Mutating a minibinder against a rhodanese-related sulfurtransferase

The target is a rhodanese-related sulfurtransferase from Sulfurimonadaceae.

Target sequence: MNRFLFTTIFSFLFSSSLFSGVEQSYPTRELINSGIKIIDIRTESEWRQSGVLSGVYPITFFYDDGSYNVRLFLRQLNSVVEKGEKFALICRSGSRTKTVSRFLGQNGYNVVNLVGGMNYATKKVGIQPVKYLPNKGYIQ

Starting binder sequence: PEEPTEGLTEEEKRERKIEDTIYDILFLIVFIQLVIAKGRGPKNDKALKSFIKQLIEAIEKLIKLLQ

A model of the two together, with the target as the first chain:
Amino acid sequence: MNRFLFTTIFSFLFSSSLFSGVEQSYPTRELINSGIKIIDIRTESEWRQSGVLSGVYPITFFYDDGSYNVRLFLRQLNSVVEKGEKFALICRSGSRTKTVSRFLGQNGYNVVNLVGGMNYATKKVGIQPVKYLPNKGYIQ
Amino acid sequence: PEEPTEGLTEEEKRERKIEDTIYDILFLIVFIQLVIAKGRGPKNDKALKSFIKQLIEAIEKLIKLLQ
Repeated sequence: MNRFLFTTIFSFLFSSSLFSGVEQSYPTRELINSGIKIIDIRTESEWRQSGVLSGVYPITFFYDDGSYNVRLFLRQLNSVVEKGEKFALICRSGSRTKTVSRFLGQNGYNVVNLVGGMNYATKKVGIQPVKYLPNKGYIQ
Repeated sequence: PEEPTEGLTEEEKRERKIEDTIYDILFLIVFIQLVIAKGRGPKNDKALKSFIKQLIEAIEKLIKLLQ
């Protein structure tokens, strides 16, 4: 298949609206203290081991077995953020949130990807995580 | 992870499967977009083939659910 035909087929799958950029930001003290809601999409085991940023909303996207449930994630997310409300996503390194924030941005969410994740926040910025205290679930 | 289905009618279970399959398709498209953006190579081509296979399977599942 020539380059032109290959480009044409993939252009149908990847319209310009699907490639809209997502805001990228580092998890700085200024951002964390700004009052922006931060969704921690890591697993519960990761929260227990590392702790979390104070005031974070823990909502797992990728589970330990590699599975995900987009409908469940969106239901939980929508119980925390309002339509059009700017919020941020964090994971361990920024890799998972790169994927999830792109999906959310393409689906109309006003999302910020936190580059470098908890690694950056703790190792570069020096933010001390707080102990994760399990709750009985998400807002219903 | 799947939510409990207790108390759902058979039609409600089918509608949930349809919704889940649509979201799987949309999310697989995002995975494909990100692999394409990384460029060509043995690792990326392998990942692309895997995501395309999964996308085809999800599309076939959706067609059956919409019968």

All structures and changes in binding described here are computational predictions, and none has been checked by experiment.

The first mutant carries p.Ile32Leu, in the binder's first helix, where Ile32 makes no steady contact with the target. The mutation is predicted to impair binding. The mutant cannot be placed on the target with confidence, and the contacts offer no explanation. The starting design remains the parent, the design on which each mutant is built and against which it is judged.

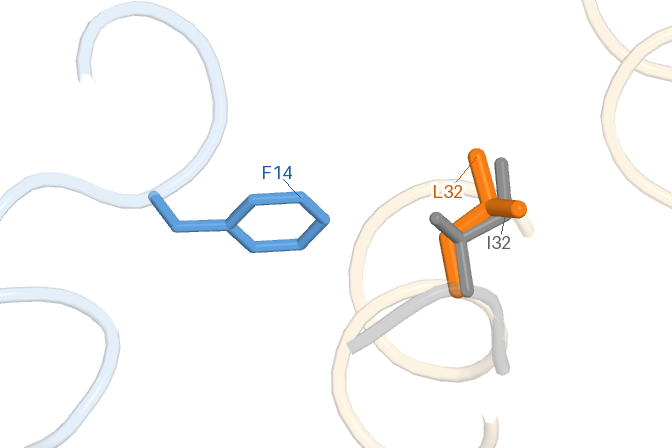
Close-up of p.Ile32Leu laid onto the parent's pose near target Phe14, with the old side chain gray, the new one orange and target residues blue. Dashes in these pictures mark polar contacts in a single prediction; the discussion ignores those that don't recur across predictions.

The mutation p.Tyr23Arg replaces a tyrosine on the same helix that lies against target Val70, Arg71, Leu74 and Phe103. It is predicted to impair binding severely, and no reliable pose emerges. A broad aromatic ring probably suits this largely hydrophobic patch, whereas arginine would bring a positive charge into it, next to the target's own Arg71.

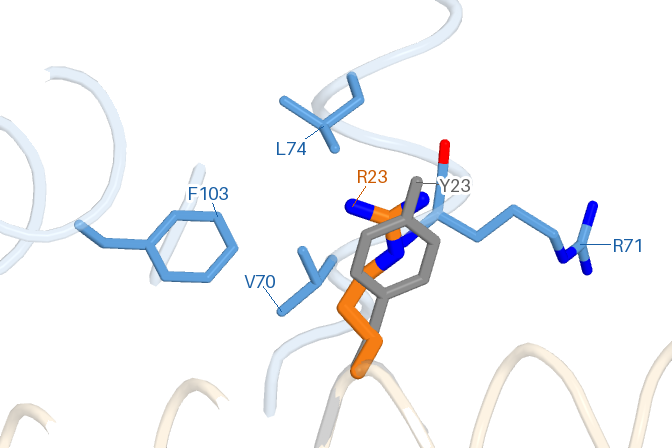
Close-up of p.Tyr23Arg laid onto the parent's pose, with target Val70, Arg71, Leu74 and Phe103.

With p.Ile32Val, the binder's Ile32, which has no lasting target contact, is shortened by one carbon. Binding is predicted to be impaired, and the pose is again uncertain. Valine keeps the branching of isoleucine and leucine keeps its size, yet neither stands in for it, for reasons the interface does not reveal.

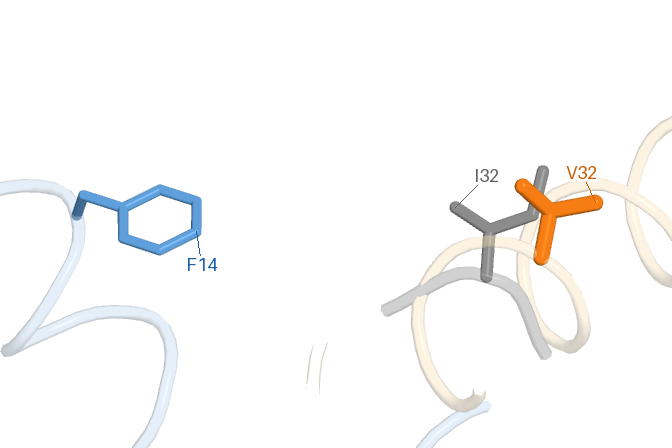
Close-up of p.Ile32Val with target Phe14.

Next, p.Leu28Met puts a flexible, unbranched side chain in place of a first-helix leucine that only grazes target Tyr68. This is predicted to impair binding. The model finds no dependable placement for the mutant, and so faint an original contact says little about why.

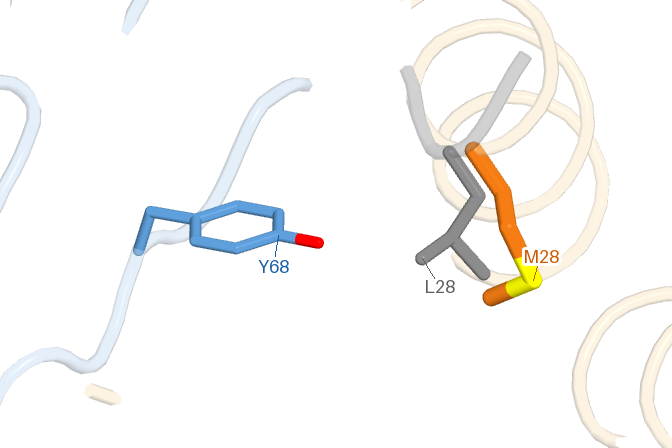
Close-up of p.Leu28Met with target Tyr68.

One helical turn earlier, p.Asp24His changes a binder aspartate that likewise only brushes target Tyr68. The mutation is predicted to improve binding greatly. His24 forms a hydrogen bond with Tyr68 and rests against it. Elsewhere, binder Pro1 gains contact with target Ser67, while binder Glu19 loses its salt bridge to target Arg71. The likely advantage is that histidine offers both a flat ring and hydrogen-bonding nitrogens, a good match for a tyrosine. This mutant becomes the parent.

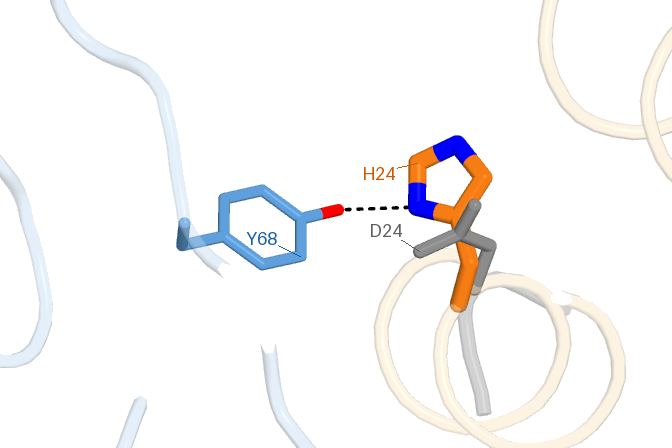
Close-up of p.Asp24His with target Tyr68.

On this background, p.Ile29Gln makes a first-helix position polar. Ile29 has no consistent contact with the target. The mutation is predicted to leave binding essentially unchanged. Gln29 touches target Leu13, in the hydrophobic stretch near the target's N-terminus, but the contact appears to add little, and the mutation is not kept.

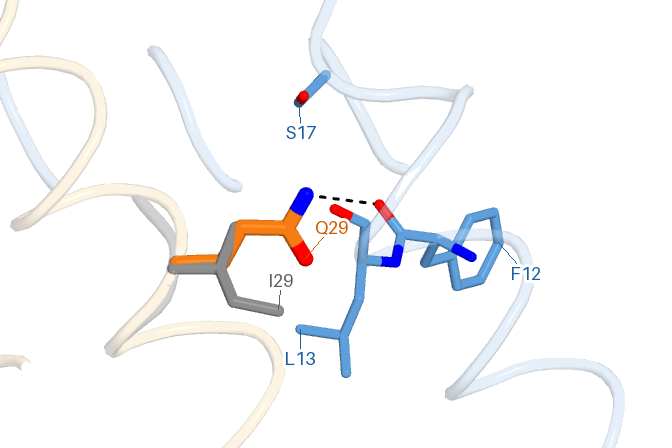
Close-up of p.Ile29Gln, with the parent laid onto the mutant's pose and target Phe12, Leu13 and Ser17 drawn.

The mutation p.Arg16Gln removes a positive charge from the first helix. Binder Arg16 lies against target Arg71, bringing like charges close together. The change is predicted to impair binding sharply, and the mutant has no trustworthy pose. Any relief of repulsion is apparently outweighed. Arginines can stack through their flat guanidinium groups, especially with acidic residues nearby, and the parent may benefit from such an arrangement.

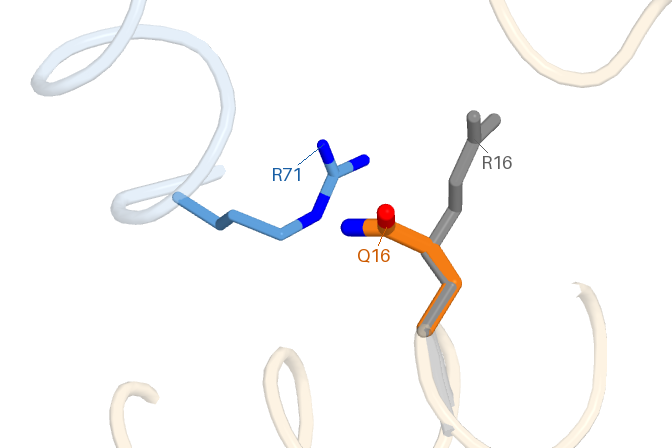
Close-up of p.Arg16Gln laid onto the parent's pose, with target Arg71.

In the binder's N-terminal loop, p.Pro1Val replaces a proline that nestles against target Tyr63, Ser67, Tyr68 and Asn69 and makes a backbone hydrogen bond to Asn69. Little change in binding is predicted. Val1 keeps the contact with Tyr63 and forms backbone hydrogen bonds to Ser67 and Asn69. The added hydrogen bond may offset the reduced packing, so the proline ring seems dispensable. The parent stays as it is.

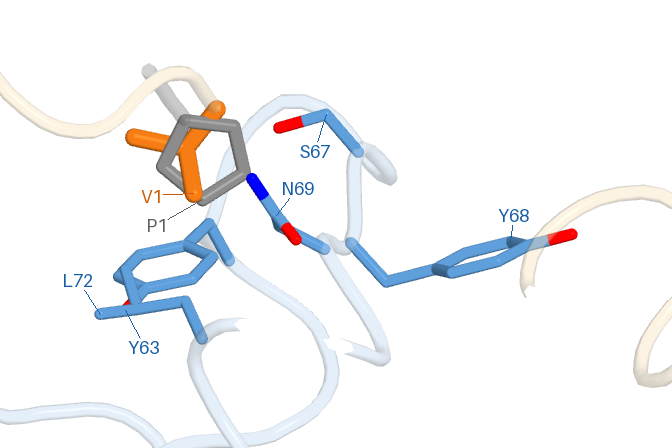
Close-up of p.Pro1Val with target Tyr63, Ser67, Tyr68, Asn69 and Leu72.

Further along the first helix, p.Gln33Tyr replaces a glutamine that, in the parent, forms hydrogen bonds with target Arg102 and Gln106. The tyrosine is predicted to impair binding. Tyr33 makes neither bond and leans on target Phe19. Binder Ile22 picks up target Leu5 and Ile9, and binder Leu66 reaches target Met1, but binder Phe31 loses target Tyr68. The new contacts with the target's N-terminal stretch seem a poor exchange for the interactions given up.

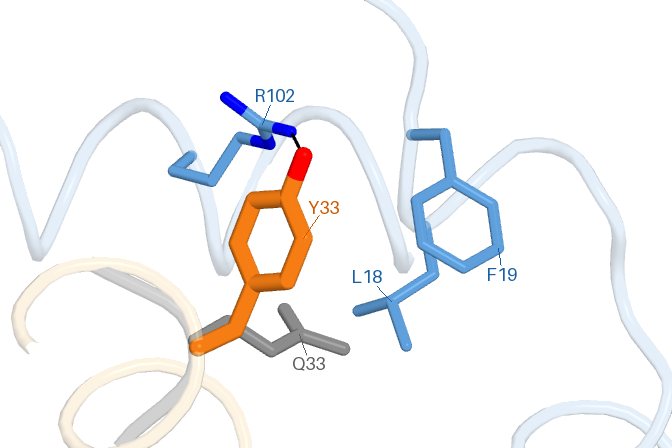
Close-up of p.Gln33Tyr, with the parent laid onto the mutant's pose and target Leu18, Phe19 and Arg102 drawn.

Back in the binder's loop, p.Glu3Ser replaces a glutamate that forms salt bridges with target Arg71 and Arg75 and lies against target Leu72. The mutant is predicted to show impaired binding. Ser3 holds no steady contact, and binder Pro1 comes away from target Tyr63, Ser67 and Tyr68. Binder Glu2 now pairs with Arg71, apparently without making up the loss. Glu3 probably anchors the whole loop.

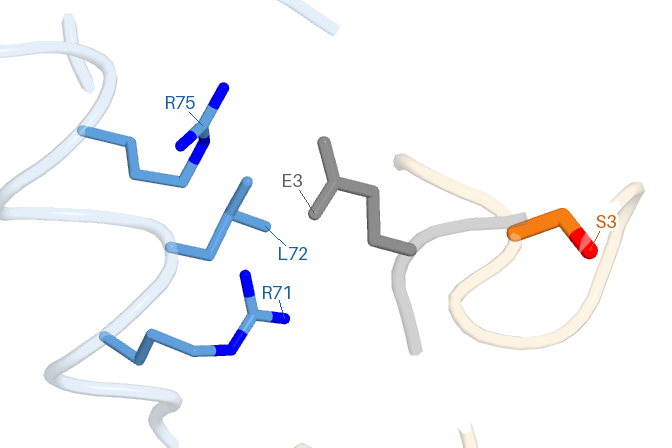
Close-up of p.Glu3Ser with target Arg71, Leu72 and Arg75.

The mutation p.Glu3Asp keeps the negative charge that meets target Arg71 and Arg75 but shortens the side chain that runs along Leu72. It is predicted to impair binding. Asp3 has no stable target contact, and binder Pro1 again loses target Tyr63, Ser67 and Tyr68. Charge alone seems insufficient, presumably because it takes glutamate's extra methylene to reach the arginines.

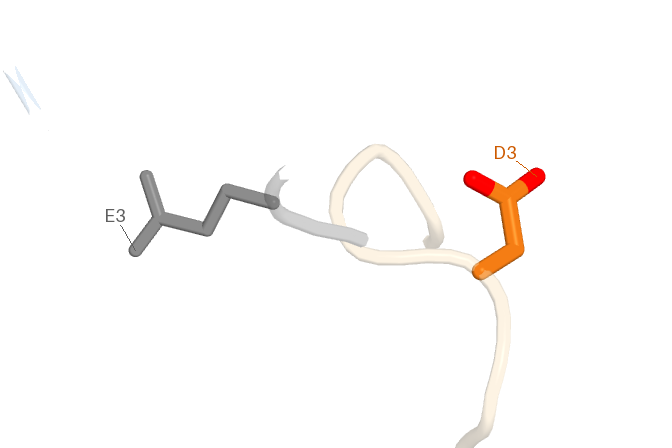
Close-up of p.Glu3Asp, with the parent laid onto the mutant's pose.

With p.Val30Phe, a first-helix valine touching target Arg102 and Phe103 becomes a large aromatic residue. The predicted effect on binding is about neutral. Phe30 keeps those contacts and adds target Thr99, while binder Phe27 loses target Thr99 and Val100 and binder Phe31 loses target Tyr68. The ring seems to gain its place at its neighbors' expense, and the valine is retained.

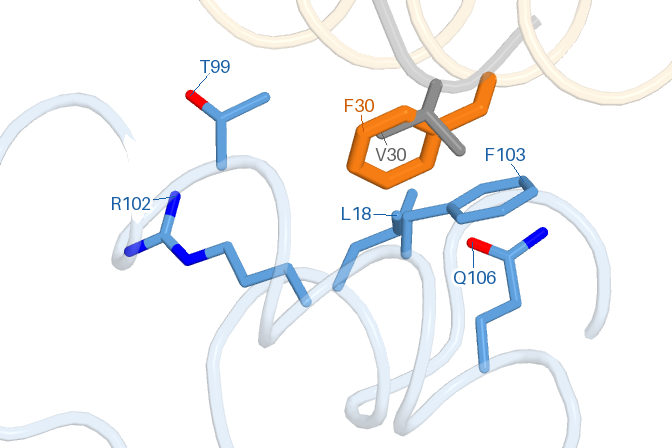
Close-up of p.Val30Phe with target Leu18, Thr99, Arg102, Phe103 and Gln106.

The mutation p.Glu3Leu puts a hydrophobic side chain where the binder's glutamate meets target Arg71, Leu72 and Arg75. Here the prediction is impaired binding. Leu3 touches Leu72 and Arg75 but cannot form salt bridges, and binder Pro1 loses its packing against target Ser67, Tyr68 and Asn69. Taken with serine and aspartate, this suggests that the position needs length and negative charge together.

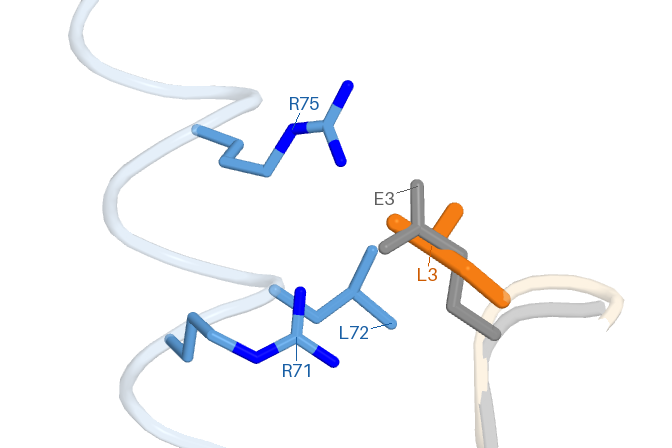
Close-up of p.Glu3Leu with target Arg71, Leu72 and Arg75.

In p.Tyr23Ser, a small polar side chain replaces the binder ring that covers target Val70, Arg71, Leu74 and Phe103. The mutation is predicted to impair binding heavily. Ser23 reaches only Val70, and binder Gln33 loses its hydrogen bond to target Arg102. Since both a long charged residue and a short neutral one fare badly here, the tyrosine's broad coverage of the patch is probably what matters.

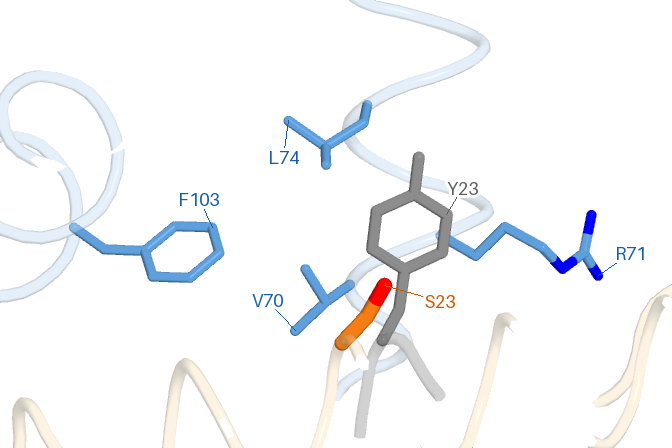
Close-up of p.Tyr23Ser with target Val70, Arg71, Leu74 and Phe103.

The mutation p.Phe27Met alters the middle of the first helix's binding face, where the phenylalanine sits among target Phe61, Phe62, Tyr68, Val70, Thr99, Val100 and Phe103. It is predicted to improve binding. Met27 keeps Phe61, Tyr68, Val70 and Phe103 and gives up the rest. Binder Leu26 now meets target Phe103 and binder Val30 meets target Thr99, while binder His24 no longer rests against Tyr68 but keeps its hydrogen bond. A slimmer, flexible hydrophobic side chain may let the helix settle more comfortably into this aromatic pocket. The mutant becomes the parent, carrying p.Asp24His/p.Phe27Met.

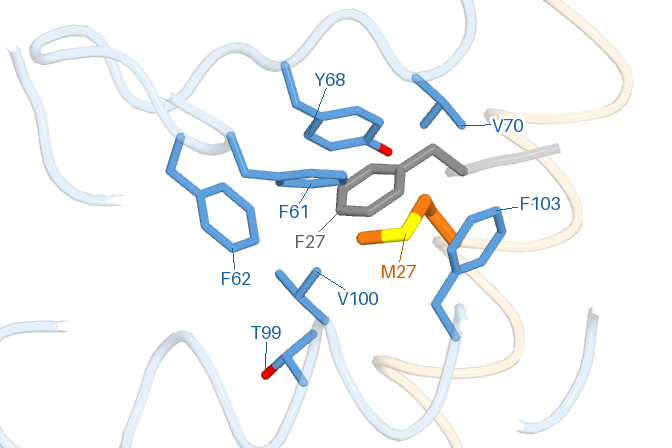
Close-up of p.Phe27Met with target Phe61, Phe62, Tyr68, Val70, Thr99, Val100 and Phe103.

On this parent, p.Arg16Gln again neutralizes the binder arginine that lies alongside target Arg71. Binding is predicted to be strongly impaired. This time a pose is obtained, in which Gln16 touches Arg71 and forms a hydrogen bond with it. That looks favorable, so the contacts do not explain the loss. The same result on both backgrounds suggests that arginine supplies something glutamine cannot, perhaps stacking or support for the binder's own helix.

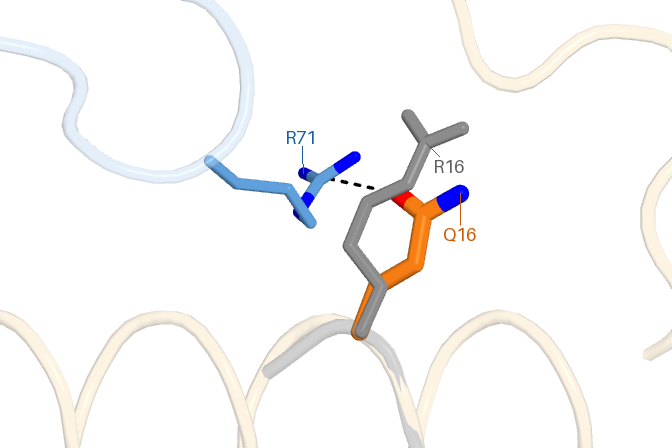
Close-up of p.Arg16Gln with target Arg71.

The best design overall is p.Asp24His/p.Phe27Met. It has a confidently modelled interface and is predicted to bind far better than the starting design.

Final binder sequence: PEEPTEGLTEEEKRERKIEDTIYHILMLIVFIQLVIAKGRGPKNDKALKSFIKQLIEAIEKLIKLLQ

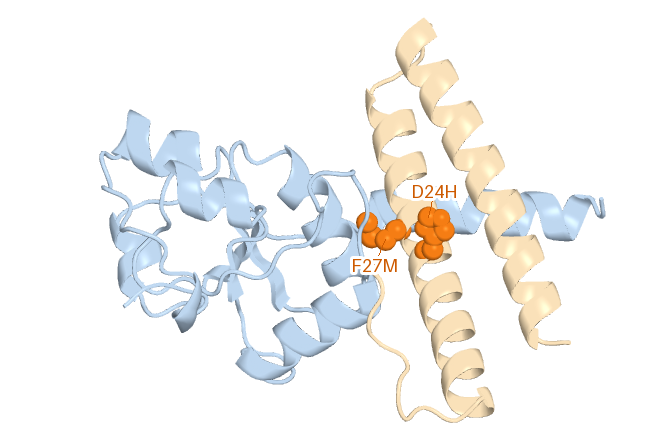
The whole final complex, with the target pale blue, the binder pale orange and the side chains that differ from the start as orange spheres.

For this target, the predictions favor a helix that lays hydrophobic side chains across the surface around target Phe61, Tyr68, Val70 and Phe103. On the binder, they favor tyrosine at position 23, flexible methionine over phenylalanine at 27, and histidine at 24 to hydrogen bond with target Tyr68. Binder Leu26, Val30, Phe31 and Leu34 complete this face, with no predicted gain from a larger ring at 30. At its edges, the modelled interface relies on polar partners: binder Glu3, long and acidic, for target Arg71 and Arg75, and binder Gln33 for target Arg102 and Gln106. Binder Asp20 also pairs with Arg71, though it was never varied.

The predictions tolerate valine at binder position 1 and glutamine at 29. They disfavor shortening or neutralizing Glu3, replacing Tyr23 with a small or positively charged residue, and putting tyrosine at 33. They also favor keeping binder Arg16 despite its like-charged neighbor, and keeping Leu28 and Ile32, where even conservative mutations are predicted to impair binding although these residues make little or no contact with the target.